Interviewer: The surface this nanobody covers takes in a helix, several strands and the neighbouring loops of a DUF1330 domain-containing protein from Enterobacteriaceae.

The target sequence is: MLHDKSAYLVGNFTITNPLLMKEYLAQAGPLVQTFGGKMVLSTDALKPLEGSAQAVFIIIQFPDMEKASSFYQSEEYAPVKQLRIEATTGGFLALTDDQSAHN

The starting nanobody is: QVKLEESGGGLVQAGGSLRLSCAASGRTFSDYSMGWFRQTPGKERELVAAIGRNPEYIHYADSVKGRFTISRDNAKSTVYLQMNSLKPEDTAVYYCAAYNFPRAELYWGPGTQVTVSS

Computed backbone of the complex, before any changes:
């Protein structure tokens, strides 16, 4: 019950500096794994059907909201986050759990 | 790996036009987003224009919107940059880039000089 809801980091953005983005991925990947996260979807060719969206869409699954929040707020992630912010524009980054799950 | 080679740079008067081309070889071109970047001495490379693997995704730097047009031809493995209404501020070395975000891949060409005289 207490830890049976996975959490998801959902990102949508456009890359404006692919060199900085590559540096970000190299540093962010190990940190995501340290907090138990796994990439469950990654594309740079999202096809919008309605509304507007950026080309890159990602979903990272974490064991729970505590792990996901701790990753994002960690001292280790803070400088790594700046690489992503400088490398991208538009879109969003958001956290959620699965509200359809029964406990 | 991907090998990129730019062409079409040169000297042009302000208000003129140039068309840059970047030919790709080595791997499947359609797997990559493509971009044009530029660099002046003492500054970092800056994005000029990008076109996604899905060609509906096109992004321009504010400084070139309405003047520059990026396009790609997957059959020729080539990305283009049409540069109109050129200004002296557009003078730079222009670099072609090919990248794939899910695979963390990034390749650069050697660059081509564009010089816009007043």
């Amino acid at each position: 019950m207490l830890h049976d809801k996975s959490a998801y980091l959902v990102g949508n953005f456009t890359i404006t500096n692919p060199l900085l983005m590559k540096e970000y991925l190299a540093q962010a990947g190990p940190l995501v794994q340290t907090f138990g996260g796994k990439m469950v979807l990654s594309t740079d060719a999202l096809k919008p059907l309605e509304g507007s969206a950026q080309a890159v869409f990602i979903i990272i699954q974490f064991p729970d909201m505590e792990k996901a929040s701790s990753f994002y707020q960690s001292e280790e992630y803070a400088p790594v986050k700046q690489l992503r912010i400088e490398a991208t524009t538009g879109g969003f980054l958001a956290l959620t759990d699965d509200q359809s799950a029964h406990n | 790996q991907v090998k990129l080679e730019e062409s079409g740079g040169g000297l042009v008067q302000a208000g003129g036009s140039l068309r840059l081309s970047c030919a790709a070889s080595g791997r499947t071109f359609s797997d990559y987003s493509m971009g044009w970047f530029r660099q002046t001495p003492g500054k970092e490379r800056e994005l000029v224009a990008a076109i996604g693997r899905n060609p509906e995704y096109i992004h321009y730097a504010d400084s070139v919107k309405g003047r520059f047009t990026i396009s790609r031809d997957n059959a020729k493995s080539t990305v283009y940059l049409q540069m109109n209404s050129l200004k002296p501020e557009d003078t730079a070395v222009y670099y072609c880039a090919a990248y794939n975000f899910p695979r963390a891949e990034l390749y650069w060409g050697p660059g081509t000089q564009v010089t816009v005289s007043s």

How does it sit there?

Designer: Its CDR3 lies against the helix and strands, and its CDR2 follows the target loop from Asp44 to Ala55. Numbering is sequential along each chain, not by an antibody scheme. Every structure and binding outcome here is a computed prediction, with no measurement behind it. Each design is compared with the template, the best design so far.

Interviewer: Does p.Phe101Tyr/p.Leu106Tyr, in CDR3, cost us any predicted binding?

Designer: Phe101 fills a largely hydrophobic pocket lined by the target's Phe13, Ile15, Met21, Leu25, Val56 and Ile58, and its backbone hydrogen-bonds to target Asp44. Leu106 rests on the helix at Pro18 and Leu19. Yes, predicted binding falls. Tyr101 keeps the same contacts, Tyr106 trades Leu19 for Lys22, and the binder's Tyr57 loses a hydrogen bond to target Gln54. Burying a hydroxyl may be costly, but either mutation could be responsible.

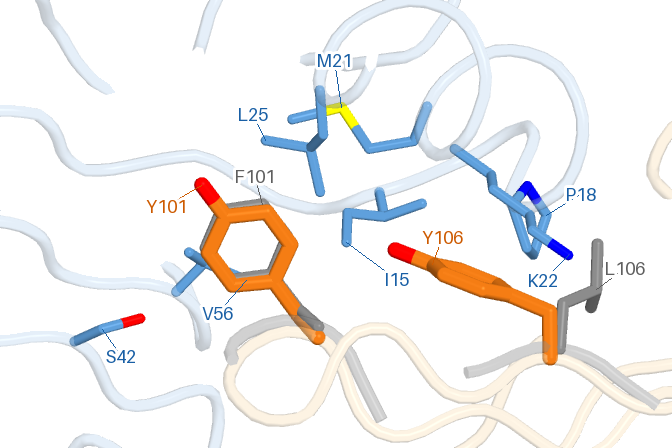
The p.Phe101Tyr/p.Leu106Tyr site near target Ile15, Pro18, Met21 and Lys22, with old side chains gray, new ones orange and target residues blue. Dashes in these pictures mark polar contacts in a single prediction; the text follows the consensus of the predictions, so the two can differ.

Interviewer: Is it true that p.Tyr57Asn/p.Ala104Gly would leave binding unaffected?

Designer: Tyr57, in CDR2, hydrogen-bonds to the target backbone at Leu46 and Gln54 and also lies against Pro48, Ala53 and Ala55. Ala104, in CDR3, only grazes target Lys22 and Leu25. No, binding is predicted to drop. Asn57 retains just Ala55, and Gly104 merely brushes Lys22. The lost ring is the likelier cause, though the mutations come together.

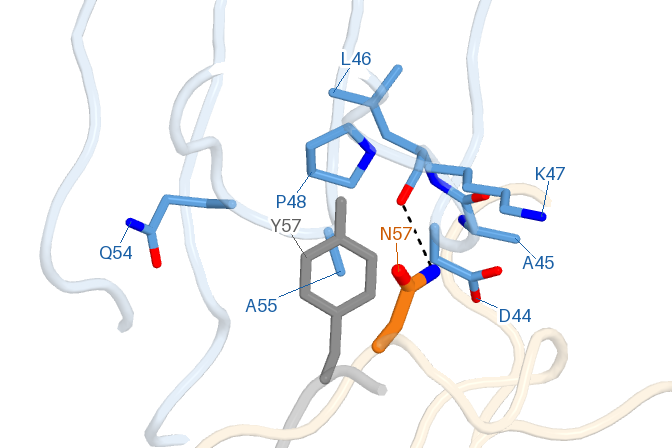
The p.Tyr57Asn mutation beside target Leu46, Pro48, Gln54 and Ala55.

Interviewer: Explain what p.Phe101Ile/p.Pro102Leu does to binding.

Designer: Phe101 occupies the pocket, and Pro102 sits against the target's Ser42, Thr43 and Asp44. The pair impairs modelled binding. Leu102 keeps those neighbours, but Ile101 reaches only target Ile15, Pro18 and Met21 and loses the Asp44 bond. The binder's Trp108 picks up target Leu19, while Tyr57 again loses its Gln54 bond. I suspect the underfilled pocket, without being able to clear Leu102.

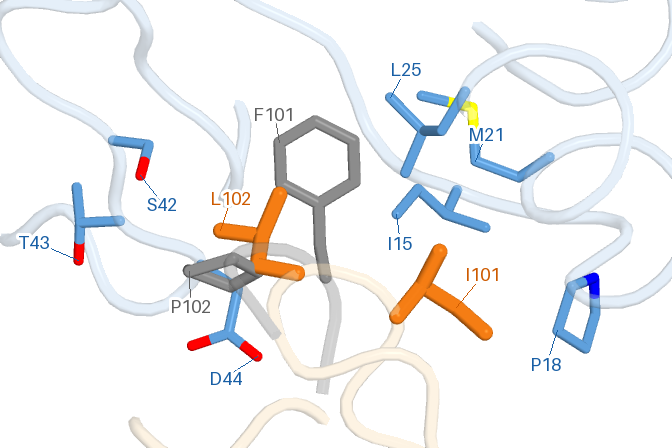
The p.Phe101Ile/p.Pro102Leu site with target Ile15, Met21, Ser42 and Asp44.

Interviewer: Does binding survive p.Tyr57Thr intact?

Designer: This removes the same ring that stretches across the target loop from Leu46 to Ala55. No, it weakens in the prediction. Like asparagine, threonine touches only Ala55 and makes neither backbone hydrogen bond. A short polar side chain apparently cannot span this loop. The starting design remains the template.

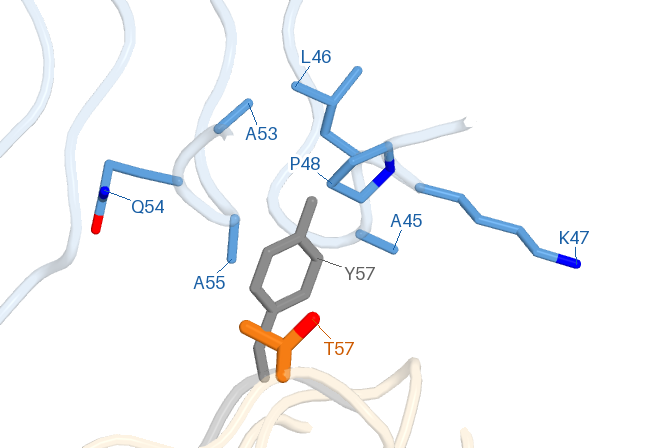
The p.Tyr57Thr mutation facing target Leu46, Pro48, Gln54 and Ala55.

Interviewer: Do we pay anything in binding for p.Tyr57His?

Designer: Again we replace the tyrosine, with its bonds to target Leu46 and Gln54. No, the design gains predicted binding and becomes the template. His57 keeps the Leu46 bond and packs against Pro48, Gln54 and Ala55. It touches less than tyrosine, so the contacts alone don't explain the gain. A compact ring that can still hydrogen-bond may simply fit more comfortably.

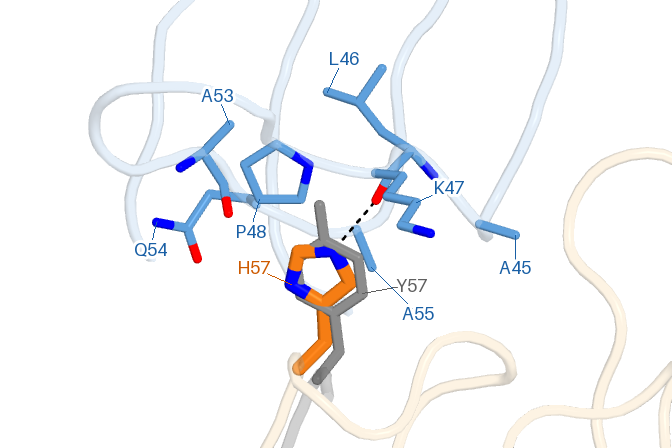
The p.Tyr57His mutation with target Leu46, Pro48, Gln54 and Ala55.

Interviewer: Would p.Asn54His/p.Leu106Val leave binding where it is?

Designer: Asn54, in CDR2, skims the target from Ala45 to Pro48, and Leu106 leans on target Pro18 and Leu19. No, binding is expected to rise, and both mutations carry forward. His54 hydrogen-bonds to the Ala45 backbone and packs on Ala45 and Lys47. Val106 meets Pro18 and Lys22. A firmer hold on the loop or a neater fit on the helix could account for it.

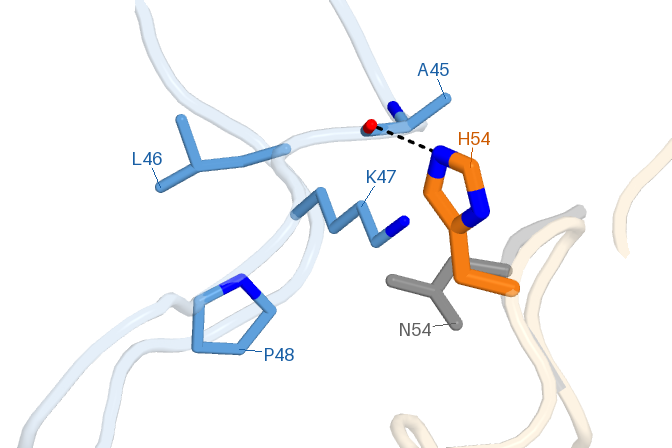
The p.Asn54His mutation along target Ala45, Leu46, Lys47 and Pro48.

Interviewer: What does p.Ser33Val/p.Ala104Gly do to binding?

Designer: Ser33, in CDR1, has only glancing contact with target Asp44, as Ala104 does with Lys22 and Leu25. The pair reduces predicted binding. Val33 now presses on Asp44 and the Gly104 backbone hydrogen-bonds to Lys22, while the binder's Val106 loses that lysine. A greasy group beside a carboxylate may be unwelcome, or glycine may loosen CDR3. Either way, new contacts don't guarantee a gain.

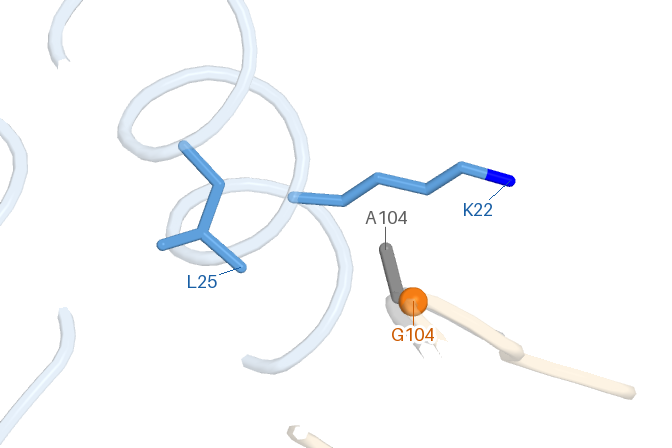
The p.Ala104Gly mutation near target Lys22 and Leu25.

Interviewer: Does binding come through p.Phe101Leu intact?

Designer: Here the ring in the target's pocket is the only thing changed. No, modelled binding weakens sharply. Leu101 touches target Ile15, Met21, Lys22 and Leu25, but loses Phe13, Val56, Ile58 and Asp44, hydrogen bond included. The binder's Tyr99 also lets go of target Ile15, though Ala104 gains a backbone bond to Lys22. Hydrophobicity alone seems insufficient, and the pocket probably needs the ring's reach and flat shape.

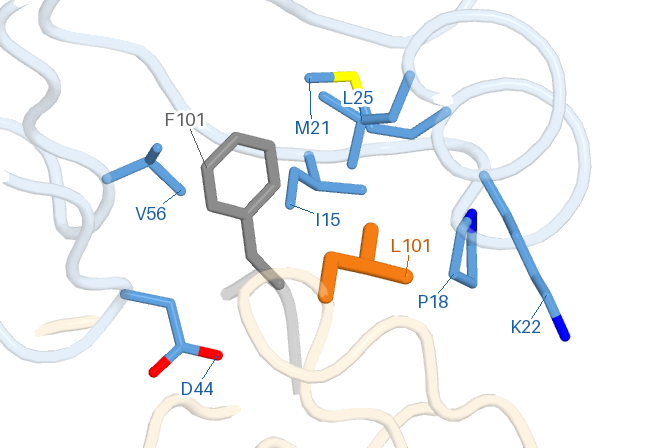
The p.Phe101Leu mutation among target Ile15, Met21, Leu25, Asp44 and Val56.

Interviewer: Does p.Pro102Val cost us any binding?

Designer: Pro102 covers the target's Ser42, Thr43 and Asp44, where a strand gives way to a loop. No, predicted binding improves, and this is the new template. Val102 packs on Ser42 and Thr43 alone, so added contacts aren't the reason. Valine may suit the space better, or release a backbone constraint imposed by proline.

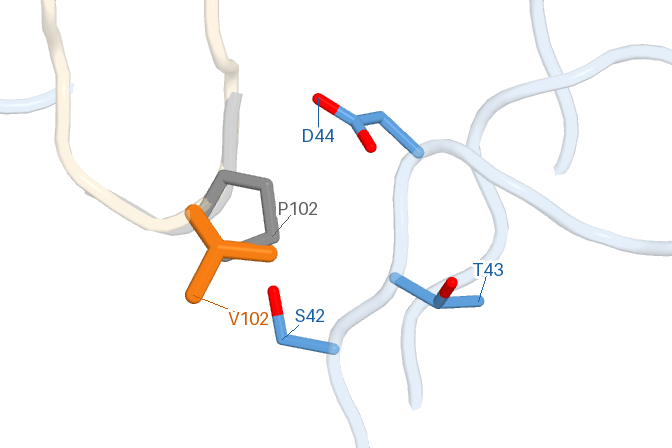
The p.Pro102Val mutation against target Ser42, Thr43 and Asp44.

Interviewer: Is it true that p.Val102Ala would make no difference?

Designer: It trims the branches that rest on target Ser42 and Thr43. No, the computed binding drops steeply. Ala102 loses Thr43 and scarcely reaches Ser42 or Asp44. Alanine also lacks proline's constraint, so backbone freedom isn't enough; the position seems to need some bulk.

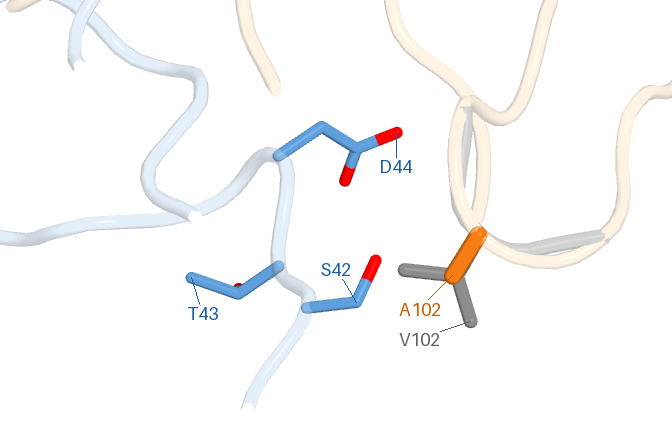
The p.Val102Ala mutation opposite target Ser42, Thr43 and Asp44.

Interviewer: Explain the effect of p.Asn100Gln on binding.

Designer: Asn100, in CDR3, is at the very edge of contact with target Asp44. The mutation impairs predicted binding. Gln100 is just as marginal, so the contacts offer no explanation. Perhaps the longer side chain disturbs the loop beside the binder's Phe101.

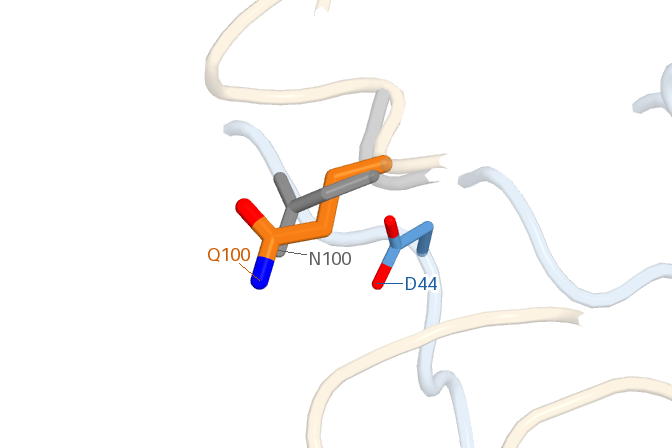
The p.Asn100Gln mutation near target Asp44.

Interviewer: And does binding survive p.Asn100Ser?

Designer: We start from the same asparagine brushing target Asp44. Yes, it is predicted to stay essentially intact. Ser100 hydrogen-bonds to Asp44, but that bond may only replace one with water. Short polar residues seem acceptable here, and the template keeps Asn100.

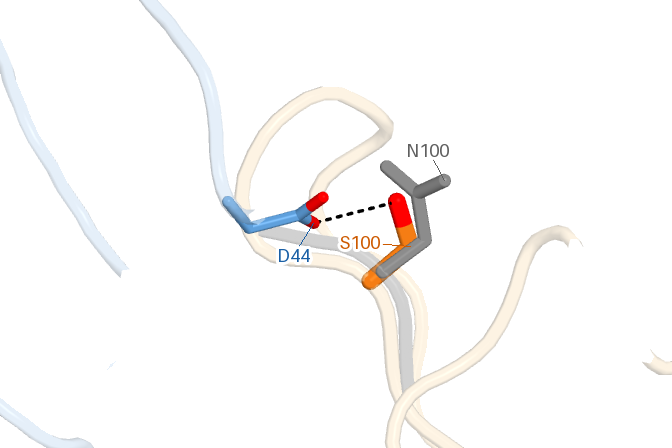
The p.Asn100Ser mutation beside target Asp44.

Interviewer: Is there a binding cost to p.Phe101Leu/p.Val106Ile?

Designer: Phe101 is in its pocket, and in this template Val106 touches only target Pro18. Yes, a large loss is predicted. Ile106 spreads over Pro18, Leu19 and Lys22, but Leu101 holds only Ile15, Pro18 and Met21. The binder's Ala104 gains a backbone bond to target Lys22, while Tyr99 and Val102 lose target Ile15 and Thr43, respectively. Leu101 was very damaging alone, so it probably dominates, and wider helix contact doesn't rescue it.

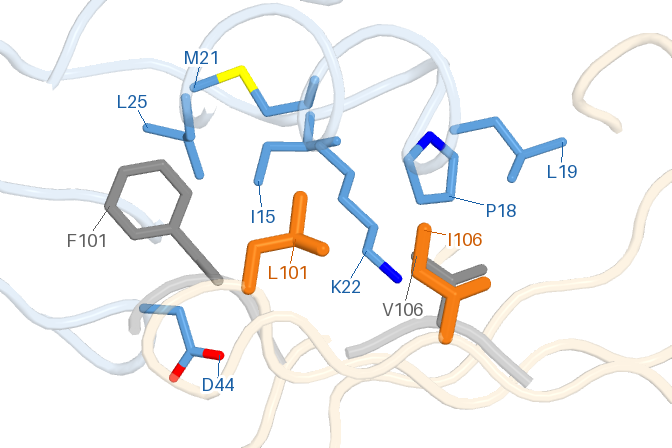
The p.Phe101Leu/p.Val106Ile site with target Ile15, Pro18, Leu19, Met21 and Lys22.

Interviewer: Would binding be unaffected by p.Glu56Asp?

Designer: Glu56, in CDR2, lies against target Pro48. Yes, predicted binding is about the same. The shorter Asp56 keeps the charge but hardly reaches the proline, suggesting that this contact contributes little. Glu56 stays.

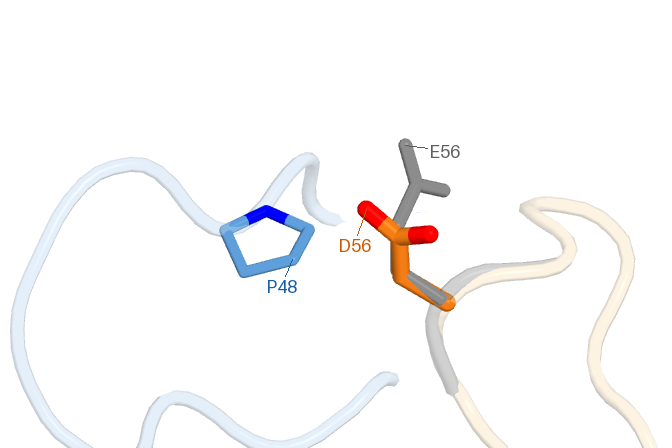
The p.Glu56Asp mutation next to target Pro48.

Interviewer: What happens to binding with the reversion p.His54Asn?

Designer: His54 has its hydrogen bond to the target's Ala45 backbone and its packing on Ala45 and Lys47. Reverting leaves modelled binding essentially unchanged, although Asn54 only skims Leu46, Lys47 and Pro48. That hints that Val106 supplied the earlier paired gain, but the template has since changed at position 102. His54 is retained.

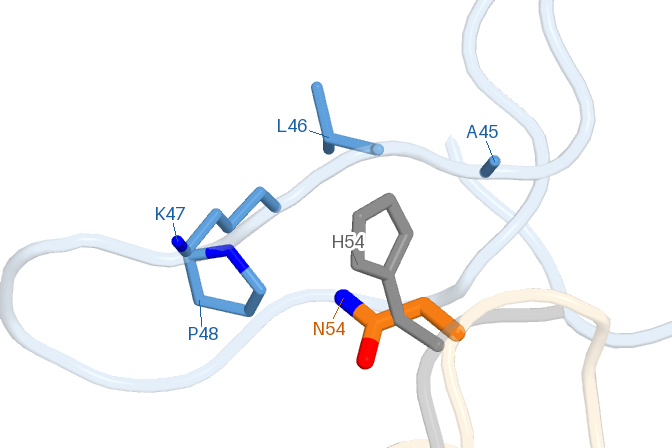
The p.His54Asn mutation along target Ala45, Leu46, Lys47 and Pro48.

Interviewer: Does binding hold up under p.Tyr99Asn/p.Val102Tyr?

Designer: Tyr99, in CDR3, covers target Ile15 and Pro18, and Val102 sits on Ser42 and Thr43. No, it is predicted to weaken greatly. Asn99 keeps only Pro18, and Tyr102 makes just slight contact with Ser42. Asparagine probably covers too little hydrophobic surface and tyrosine may be too large to settle, but their shares can't be separated.

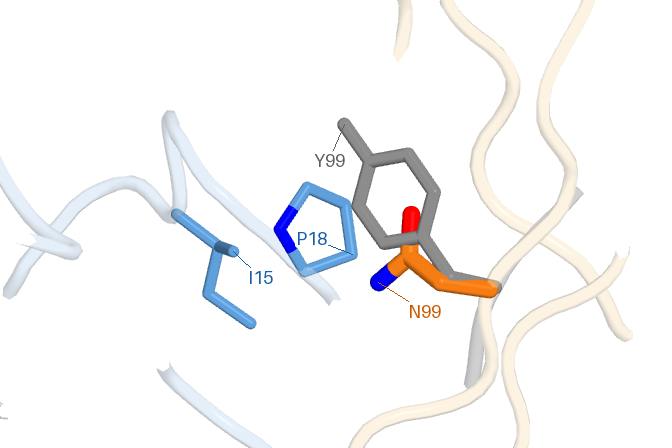
The p.Tyr99Asn mutation near target Ile15 and Pro18.

Interviewer: Which design comes out best overall?

Designer: The one carrying p.Asn54His/p.Tyr57His/p.Pro102Val/p.Leu106Val. Its predicted binding is far better than the starting design's, and its interface is modelled with confidence.

Its sequence is: QVKLEESGGGLVQAGGSLRLSCAASGRTFSDYSMGWFRQTPGKERELVAAIGRHPEHIHYADSVKGRFTISRDNAKSTVYLQMNSLKPEDTAVYYCAAYNFVRAEVYWGPGTQVTVSS

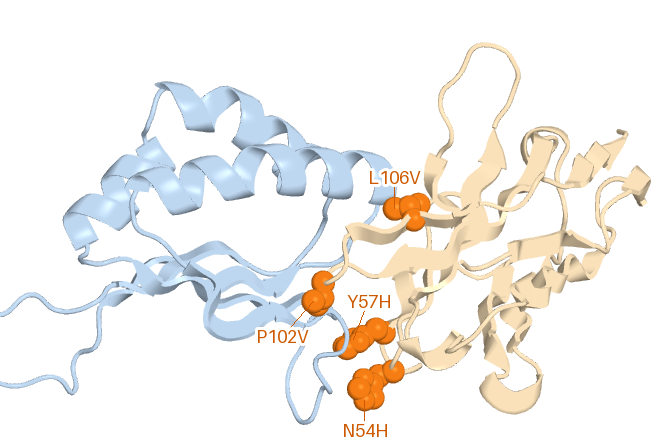
The final complex, with the target pale blue, the binder pale orange and side chains that differ from the start shown as orange spheres.

Interviewer: So what does this target want from a binder?

Designer: The predictions favor phenylalanine at binder position 101, filling the hydrophobic pocket while its backbone bonds to target Asp44. Beside it, they favor valine at 102 against target Ser42 and Thr43. At 57 they favor a ring that can hydrogen-bond, with histidine ahead of tyrosine; in the final model it bonds to the target backbone at Leu46 and Ala53.

On the helix side, the best design has Tyr99 and Val106 over target Pro18, though neither is tested alone. The same caution applies to the binder's unchanged supports: Arg53, salt-bridged to target Asp44, and Phe37, Leu47 and His59, resting on target Pro18, Thr16 and Thr14, respectively. Binder positions 54 and 56 tolerate the alternatives tried, and 100 accepts a short polar residue.

The predictions argue against aliphatic side chains at 101, short ones at 57, alanine at 102 and glutamine at 100. They favor keeping the pocket filled and its neighbours well fitted over adding contacts around the rim.